Engineering an antibody Fv against a nucleotidyl transferase domain

The starting design was an antibody Fv set against a polymerase nucleotidyl transferase domain-containing protein, with both its heavy and light chains at the interface.

Target sequence: MLTHDLIQAAVQKLVALAHPTRVILFGSYARGEAGEDSDIDLLVVEPRVENRGAEMVRLRRAIGRVGTGVDVLVYSEEEVARRGQVPGTVIYWALREGKTLYDARA

Starting design: VH: QVQLVQSGAEVKKPGASVKVSCKASGYTSRRAMYNWMRQAPGQGLEWMGWIDLLFGKKKYADKFQGRVTFTLDTSISTAYMELSRLRSDDTAVYYCARNDMDESIIDYWGQGTLVTVSS VL: DVVMTQSPLSLPVTLGQPASISCRSSQSLQISEDDTYLHWYLQKPGQSPQLLIYKVSNRASGVPDRFSGSGSGTDFTLKISRVEAEDVGVYYCMQTLQDPRTFGQGTKLEIK

Modelled complex:
Amino acid sequence: MLTHDLIQAAVQKLVALAHPTRVILFGSYARGEAGEDSDIDLLVVEPRVENRGAEMVRLRRAIGRVGTGVDVLVYSEEEVARRGQVPGTVIYWALREGKTLYDARA
Amino acid sequence: QVQLVQSGAEVKKPGASVKVSCKASGYTSRRAMYNWMRQAPGQGLEWMGWIDLLFGKKKYADKFQGRVTFTLDTSISTAYMELSRLRSDDTAVYYCARNDMDESIIDYWGQGTLVTVSS
Amino acid sequence: DVVMTQSPLSLPVTLGQPASISCRSSQSLQISEDDTYLHWYLQKPGQSPQLLIYKVSNRASGVPDRFSGSGSGTDFTLKISRVEAEDVGVYYCMQTLQDPRTFGQGTKLEIK
């Protein structure tokens, strides 16, 4: 299965399960630098998040492996607005270097 | 639980370079940065910069820009700091530390590497 | 750059008594109640620094509950409810909100 198809399948499942406002691909796959052991890195932005750890486990478990590992990171829109200002966070760099794969307003 | 183990003490002459290694063991989080700090004898802590594991980014403190280089060898979980054109006032203990990029928290420190620069 | 100022710089304390260390930043470190980028470290004699408190008030793993942190905005406090001999060392506050990341000058805690 092609890498693009694997990523699209994961995004479609995330959209159905989480009803996110955005899904952003980041890391080596977003840069076109992925190797055989690289994980697919996805930032799932949701309108609200009550328990980030539980939500991340739920989504990772539901996706499983799709030919490689998938790492799912979940934040609310409010958290993205706040932490997107902090260079020490993954959100800051995902917003600047990531590829938006799903946007609820698009 | 993460452990960071740094290379051993070094004695250098002015004008030389030093390369300090920092090997991580005990965990596999990919959402981290290596920070480098130093501490001159009897002085406080000074941040030198960071290199991240996930995006391939680096930041050097202005004081060290042009003299310091951070690199990674992810195959052996090791970060490196190289400081060139050493001066006597570069004598210090050099620390690596990892920060969690989810919370921007520096949570694990290496044991430190003494670099002595003397004529 | 964010300047971090600690007070006092030297803190002699009688065993079993409380201790308090102040840290002030030149700019707010608080984005929200849960996102305030101020941390406390202890460097025991001859050792590397170790994380005590992160984001103002959260104790790091293995840190005794006699250590607590509080504060907001630009003013922060580390408290030790009852000082023990193992608490001797230099305490640093640090901000990670923005680069360059910066430390306070350190507070040397000693037993009288």

All structures and binding outcomes here were computed, and none was measured. Binder residues carry the prefix H: (heavy) or L: (light), target residues carry none, and numbering runs sequentially along each chain.

H:F55 lay against a hydrophobic patch formed by F26, V90, W93 and A94, flanked by H:W50, H:L54 and H:K57. H:M101 made a backbone hydrogen bond with V90, while H:R30 and H:R31 paired with the strand residues D41 and D71. The light chain met V86 and the helical arginines R82 and R83. This design was the first template, meaning the best design so far, on which each step was built and against which it was judged.

1. Where H:L54T and H:D102L were made, predicted affinity slipped. Threonine kept the leucine's contact with F26 and its backbone hydrogen bond to R31. H:L102 traded a backbone hydrogen bond to R83 for packing on L73. Nearby, H:M101 and H:S104 stopped packing against V90 and G88, which may have outweighed that gain.

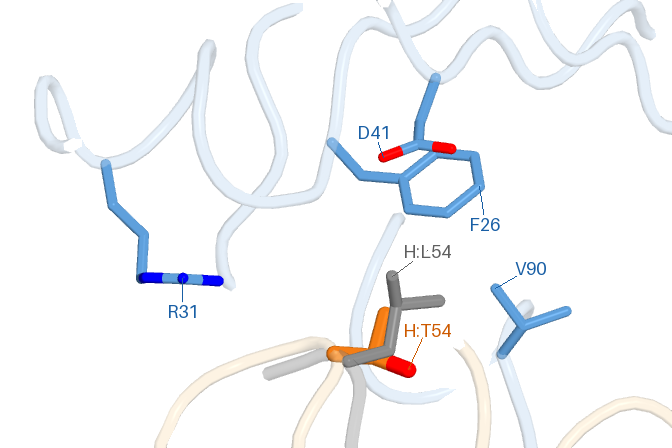
H:L54T beside F26 and R31, with the old side chain gray, the new one orange and target residues blue. The close-ups each come from a single predicted structure, whose polar contacts are dashed; some don't hold up in repeat predictions, and the text doesn't count them.

2. When introduced into the template, H:F55L, L:D35L, L:L97A and L:D99M greatly impaired predicted binding. H:L55 gained a backbone hydrogen bond to R31 but packed only against W93, and L:L35 could not form the salt bridges to R82 and R83. L:A97 stayed peripheral, while L:M99 settled on P87. The lost ring and lost charge were both plausible causes.

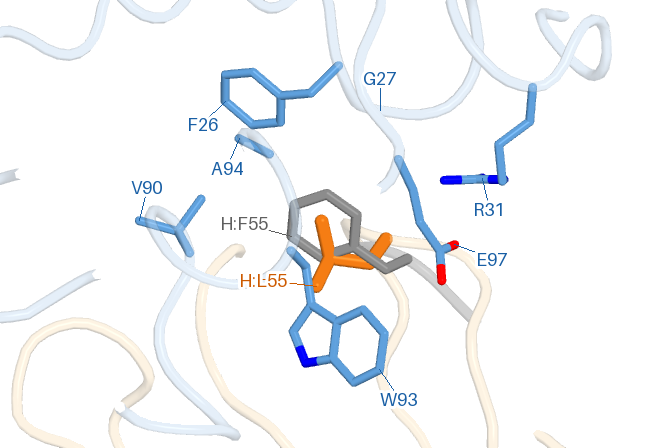
H:F55L among F26, V90, W93 and A94.

3. Together, H:F55L, H:N99V, H:D100A and L:D35R pushed predicted binding far downward. No reliable complex emerged, so only the old contacts offered clues. H:N99 and H:D100 had merely grazed G88, whereas L:D35 had paired with R82 and R83, which would probably repel an arginine. The ring of H:F55 was also missing again.

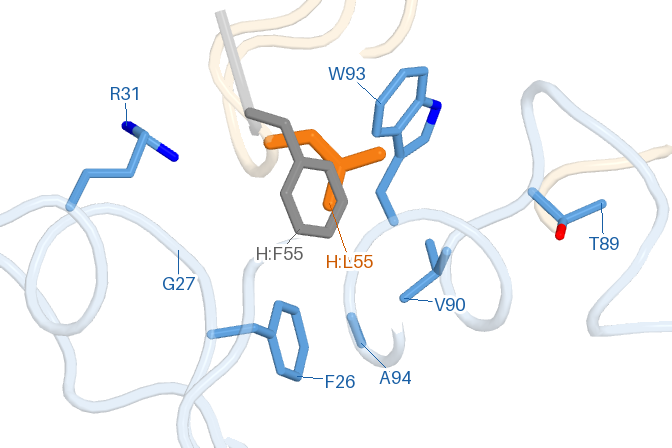
H:F55L with F26, T89, V90 and W93.

4. With H:S104K and L:L97V, modelled binding weakened sharply, and the Fv could not be placed with confidence. H:S104 had rested on G88, while L:L97 had only brushed V86 and P87. A long, charged lysine may have fitted poorly so close to the target's loop, although its effect was not isolated.

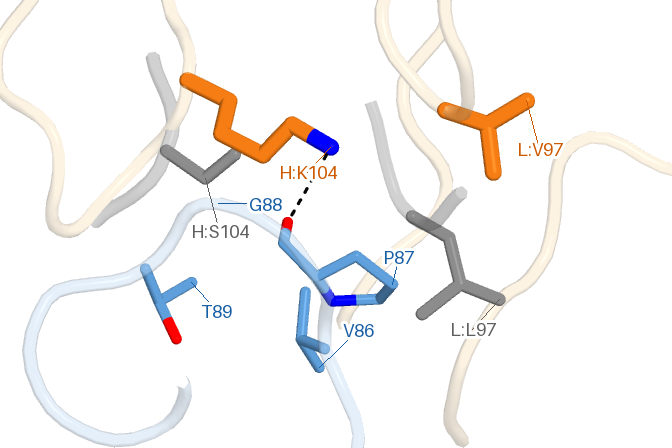
H:S104K and L:L97V along the target loop from V86 to T89.

5. Where H:F55W, L:I31Q, L:Y37T and L:L97W were made, predicted affinity fell steeply, leaving no dependable binding geometry. Tryptophan may have been too bulky for the patch around V90 or the space beside P87. The other substitutions removed the side chains that had packed against R82 (L:I31) and V86 (L:Y37).

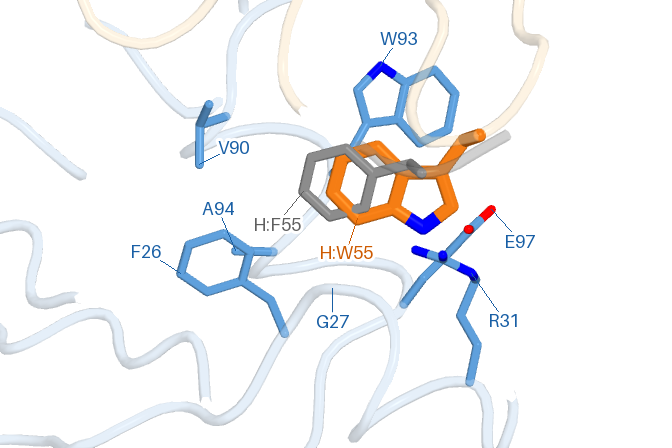
H:F55W beside F26, V90, W93 and A94.

6. When introduced together, H:F55Y and L:I31D severely impaired modelled binding, and the Fv's position became uncertain. Tyrosine added a hydroxyl to a ring in largely nonpolar surroundings, where burial could be costly. Aspartate might have seemed a good partner for R82, but it lacked the hydrocarbon surface that L:I31 had laid against that residue.

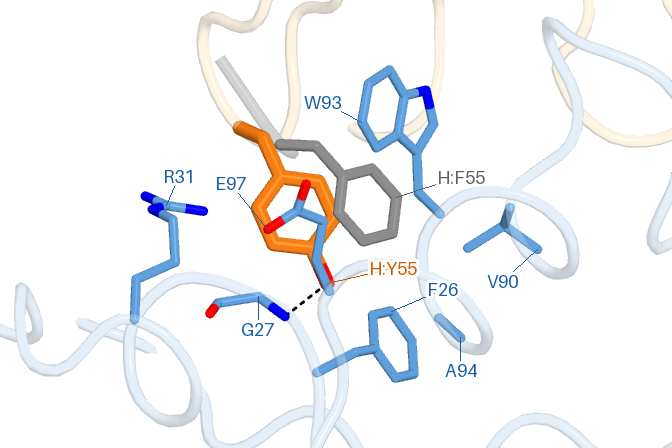
H:F55Y with F26, V90, W93 and E97.

7. In combination, H:R30H, L:S32A, L:Y37L and L:D99F drove predicted binding steeply downward, and no trustworthy arrangement was found. Histidine, shorter and mostly neutral, was unlikely to keep the salt bridge to D41. Alanine lacked the hydroxyl of L:S32, which had hydrogen-bonded to R82, and leucine replaced the ring on V86. L:D99 had hardly touched P87.

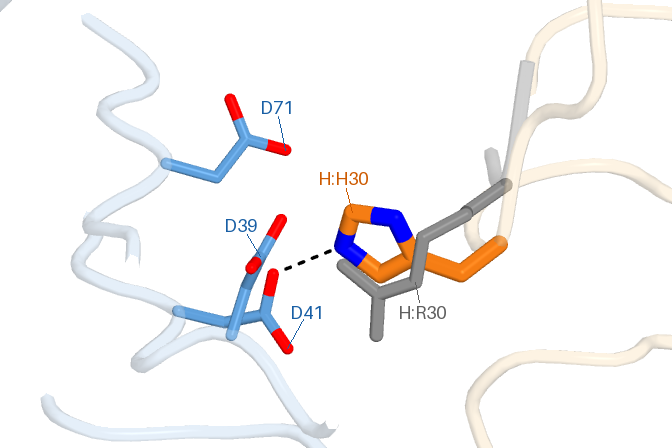
H:R30H near D39, D41 and D71.

8. With H:R31Y, H:L54T, H:D102L and H:I105V, predicted binding improved, and this variant became the template. H:R31 had paired with D71 and touched L73, but sat near the like charge of R60. Tyrosine removed that repulsion, packed against F26, D41, L73 and V90, and hydrogen-bonded to D41. H:L102 added packing on L73 while keeping the backbone bond to R83, H:T54 preserved the old contacts, and H:V105 made no lasting contact. Since H:L54T and H:D102L had fared worse as a pair in step 1, the tyrosine was the likeliest source of the gain, though H:I105V could not be excluded.

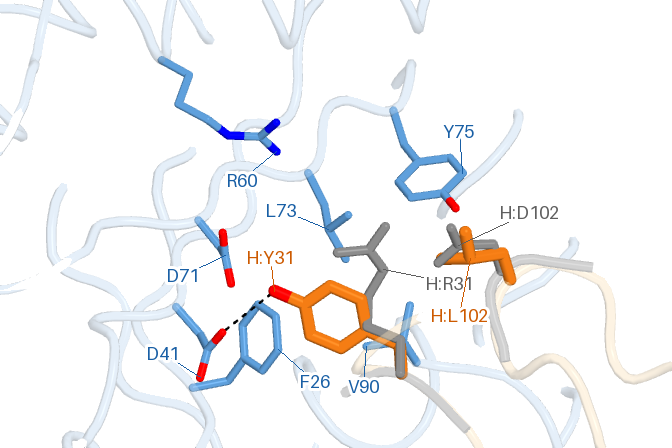
H:R31Y and H:D102L with F26, D41, R60, D71, L73 and V90.

9. Where H:Y31E, H:F55V, H:K57A and H:L102V were made, computed affinity dropped heavily, with no convincing complex. Both rings that had covered F26 and V90 were gone, as was the lysine that had lain on W93 and paired with E97. Glutamate would also have faced the acidic D41, and H:V102 had less reach toward L73.

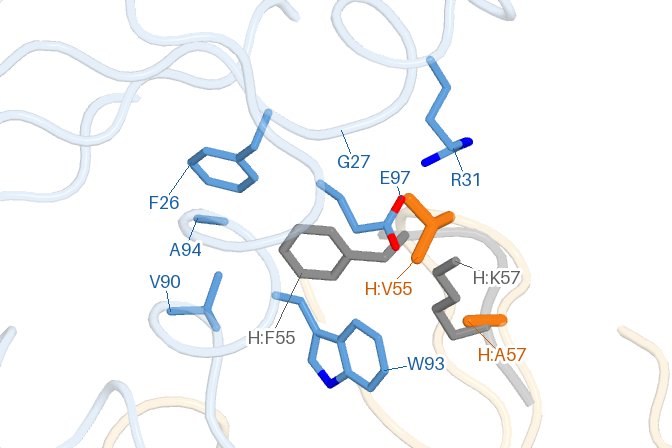
H:F55V and H:K57A, laid onto the template's pose, near F26, W93 and E97.

10. When introduced into the template, H:F55Y and L:Y37R strongly impaired predicted binding, and the docking was unreliable. Tyrosine at H:55 thus fared as it had in step 6, with a different companion. This suggested that the hydroxyl was unwelcome, although placing a charge against the nonpolar V86 could also have been costly.

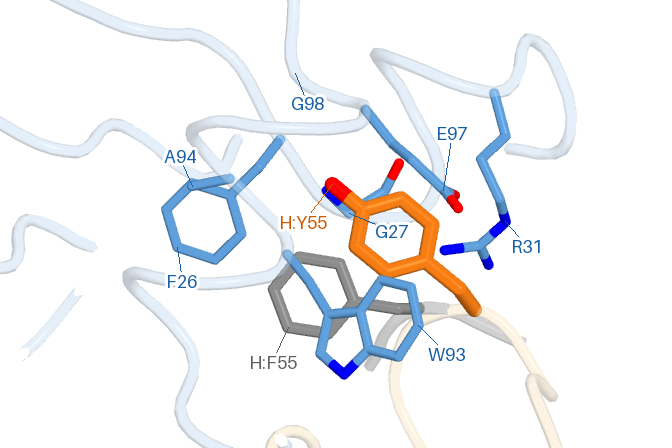
H:F55Y near F26, W93, A94 and G98.

11. Together, H:Y31R and L:R101Y pushed modelled binding far downward. The restored arginine regained D71 and still touched F26 and L73, but it lost V90 and the hydrogen bond to D41, and again approached R60. L:101 only skimmed G88 before and after, so the contacts did not reveal its share of the loss.

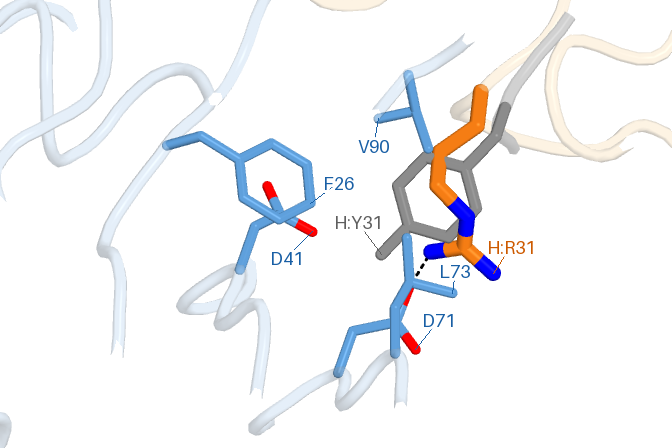
H:Y31R among F26, D41, D71, L73 and V90.

12. With H:Y31V and L:D35Q, predicted binding weakened greatly, and the interface could not be modelled reliably. Valine was probably too short to span F26, L73 and V90, and had no hydroxyl for D41. Glutamine stayed polar but gave up the negative charge that had complemented the target's arginines.

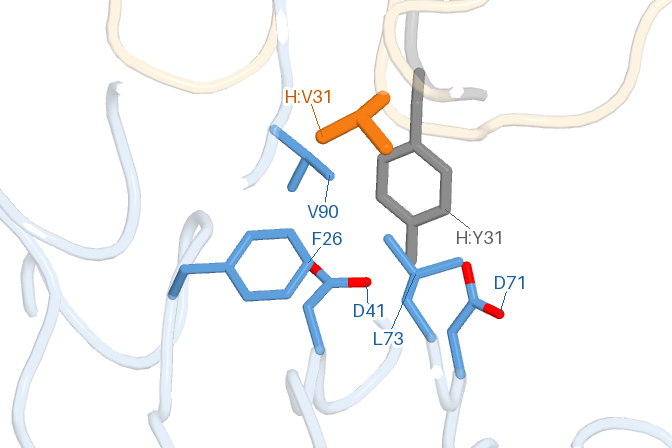
H:Y31V beside F26, D41, L73 and V90.

13. Where H:Y31R, H:T54L, H:L102D and L:R101K were made, predicted affinity declined. Most of step 8 was undone: H:R31 exchanged the tyrosine's broad packing for the D71 salt bridge near R60, and H:D102 no longer packed on L73. H:L54 made the same contacts as threonine, and L:K101 lost a faint touch on G88. Reduced nonpolar coverage around L73 was a reasonable explanation.

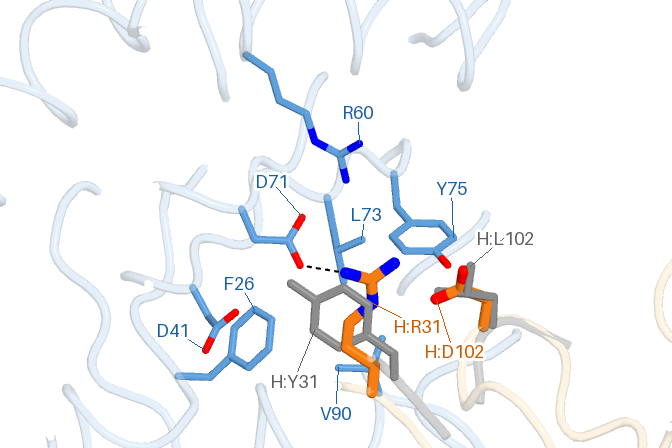
H:Y31R and H:L102D with D41, R60, D71, L73 and Y75.

14. When introduced together, H:R30D, H:F55S, L:Y37V and L:L97Y badly impaired computed binding, and no credible placement resulted. In the template, H:R30 formed salt bridges with D39, D41 and D71, so an aspartate there would probably be repelled. Serine and valine also stripped the rings from the hydrophobic patch and V86, while L:Y97 added bulk at a marginal contact.

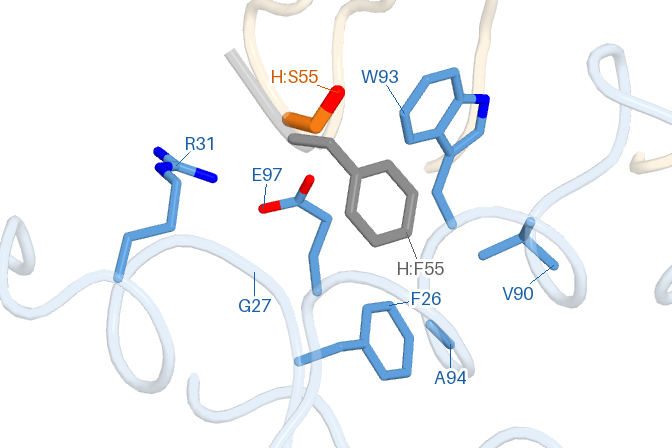
H:F55S, laid onto the template's pose, beside F26, V90, W93 and A94.

15. In combination, H:S104N and L:L97I pushed predicted binding upward, and both entered the template. Their own contacts were unchanged, with H:N104 on G88 and L:I97 just reaching V86 and P87. Elsewhere, H:L102 gained V90, and L:I31 gained V86 and a backbone hydrogen bond to R82. The salt bridges from H:E103 to R83 and L:D35 to R82 were lost, as was the L:S32 hydrogen bond. The interface may have resettled in favor of packing. The contrast with step 4 suggested that side-chain identity mattered at one or both positions.

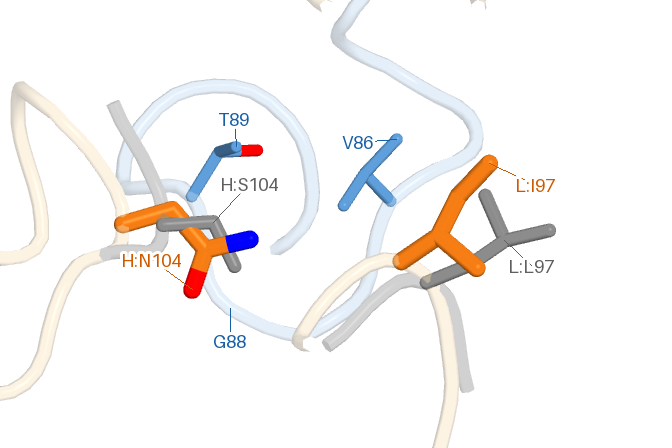
H:S104N and L:L97I near V86, G88 and T89.

16. With H:M33F, H:D52M, L:I31V and L:D99F, modelled binding improved, and the template took up all four. H:F33 packed on G88 and L:F99 on P87, where the previous side chains had only light contact. H:M52 reached W93, which aspartate had not engaged. The smaller L:V31 stayed on R82 but lost its backbone bond and V86, and H:L102 lost V90. Added nonpolar contact probably outweighed these losses, although no single substitution could be credited.

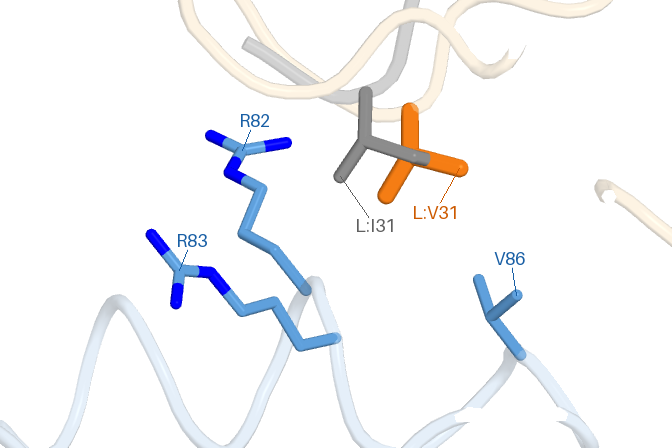
L:I31V beside R82, R83 and V86.

17. Where H:F33L, H:F55V, L:V31R and L:D35Y were made, predicted affinity plunged, and the binding mode was left unresolved. The heavy chain lost its rings on G88 and the hydrophobic patch. The light chain brought a positive charge toward R82 and surrendered the acid paired with R83. Any of these could have contributed.

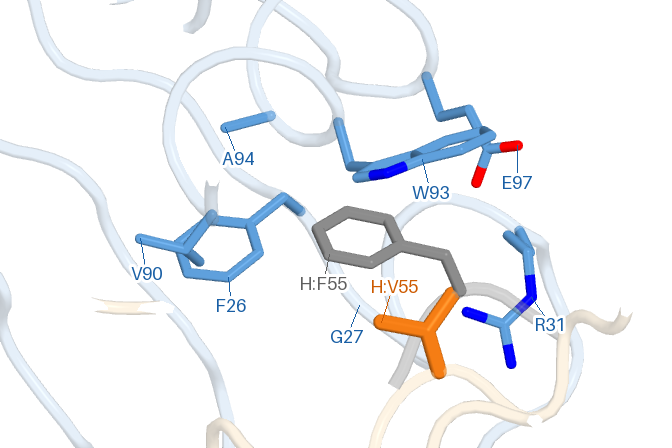
H:F55V among F26, V90, W93, A94 and E97.

18. When introduced into the template, H:L53K and L:V56A had no appreciable effect on predicted binding, and neither was kept. H:53 only grazed the target's R31 as either leucine or lysine, and L:56 had no persistent contact, consistent with both lying outside the working interface.

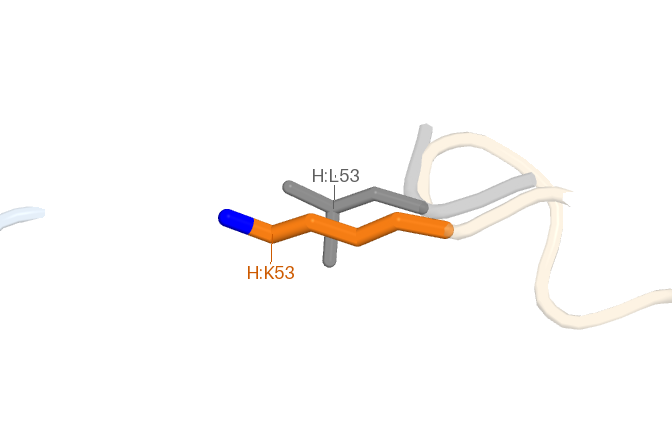
H:L53K, with no target residue close enough to be drawn.

The best design was the template from step 16, which combined the substitutions of steps 8, 15 and 16. It had a confidently modelled interface and was predicted to bind far better than the starting design.

Final design: VH: QVQLVQSGAEVKKPGASVKVSCKASGYTSRYAFYNWMRQAPGQGLEWMGWIMLTFGKKKYADKFQGRVTFTLDTSISTAYMELSRLRSDDTAVYYCARNDMLENVIDYWGQGTLVTVSS VL: DVVMTQSPLSLPVTLGQPASISCRSSQSLQVSEDDTYLHWYLQKPGQSPQLLIYKVSNRASGVPDRFSGSGSGTDFTLKISRVEAEDVGVYYCMQTIQFPRTFGQGTKLEIK

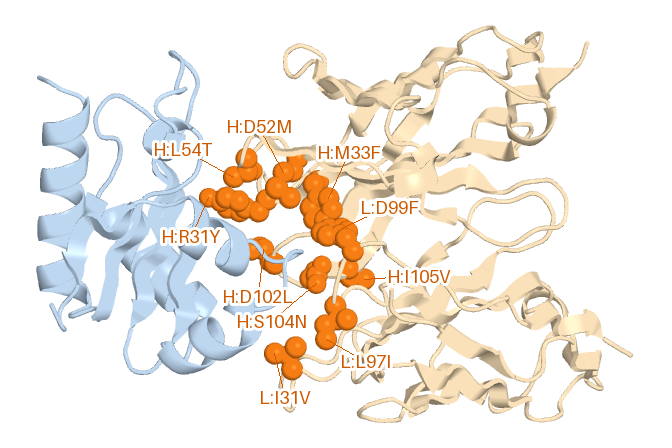
The whole final complex, with the target pale blue, the binder pale orange and side chains that differ from the start as orange spheres.

Against this target, the predictions favored aromatic and aliphatic coverage of F26, L73, V90 and W93. At its center were phenylalanine at H:55 and tyrosine at H:31, which also hydrogen-bonded to D41. H:L102 covered L73, H:W50 and H:M52 met W93, and H:M101 held the backbone of V90. The loop from V86 to T89 was best served by rings at L:37, L:99 and H:33 and a compact, neutral side chain at H:104. Around this core, the favored designs kept complementary charges: H:R30 toward D41 and D71, H:K57 toward E97, and L:D35 toward R83.

The predictions disfavored every variant that replaced H:F55, H:R30, L:D35 or L:Y37, although none of these was changed alone. They also argued against a charged or small residue at H:31 and, less certainly, against lysine at H:104.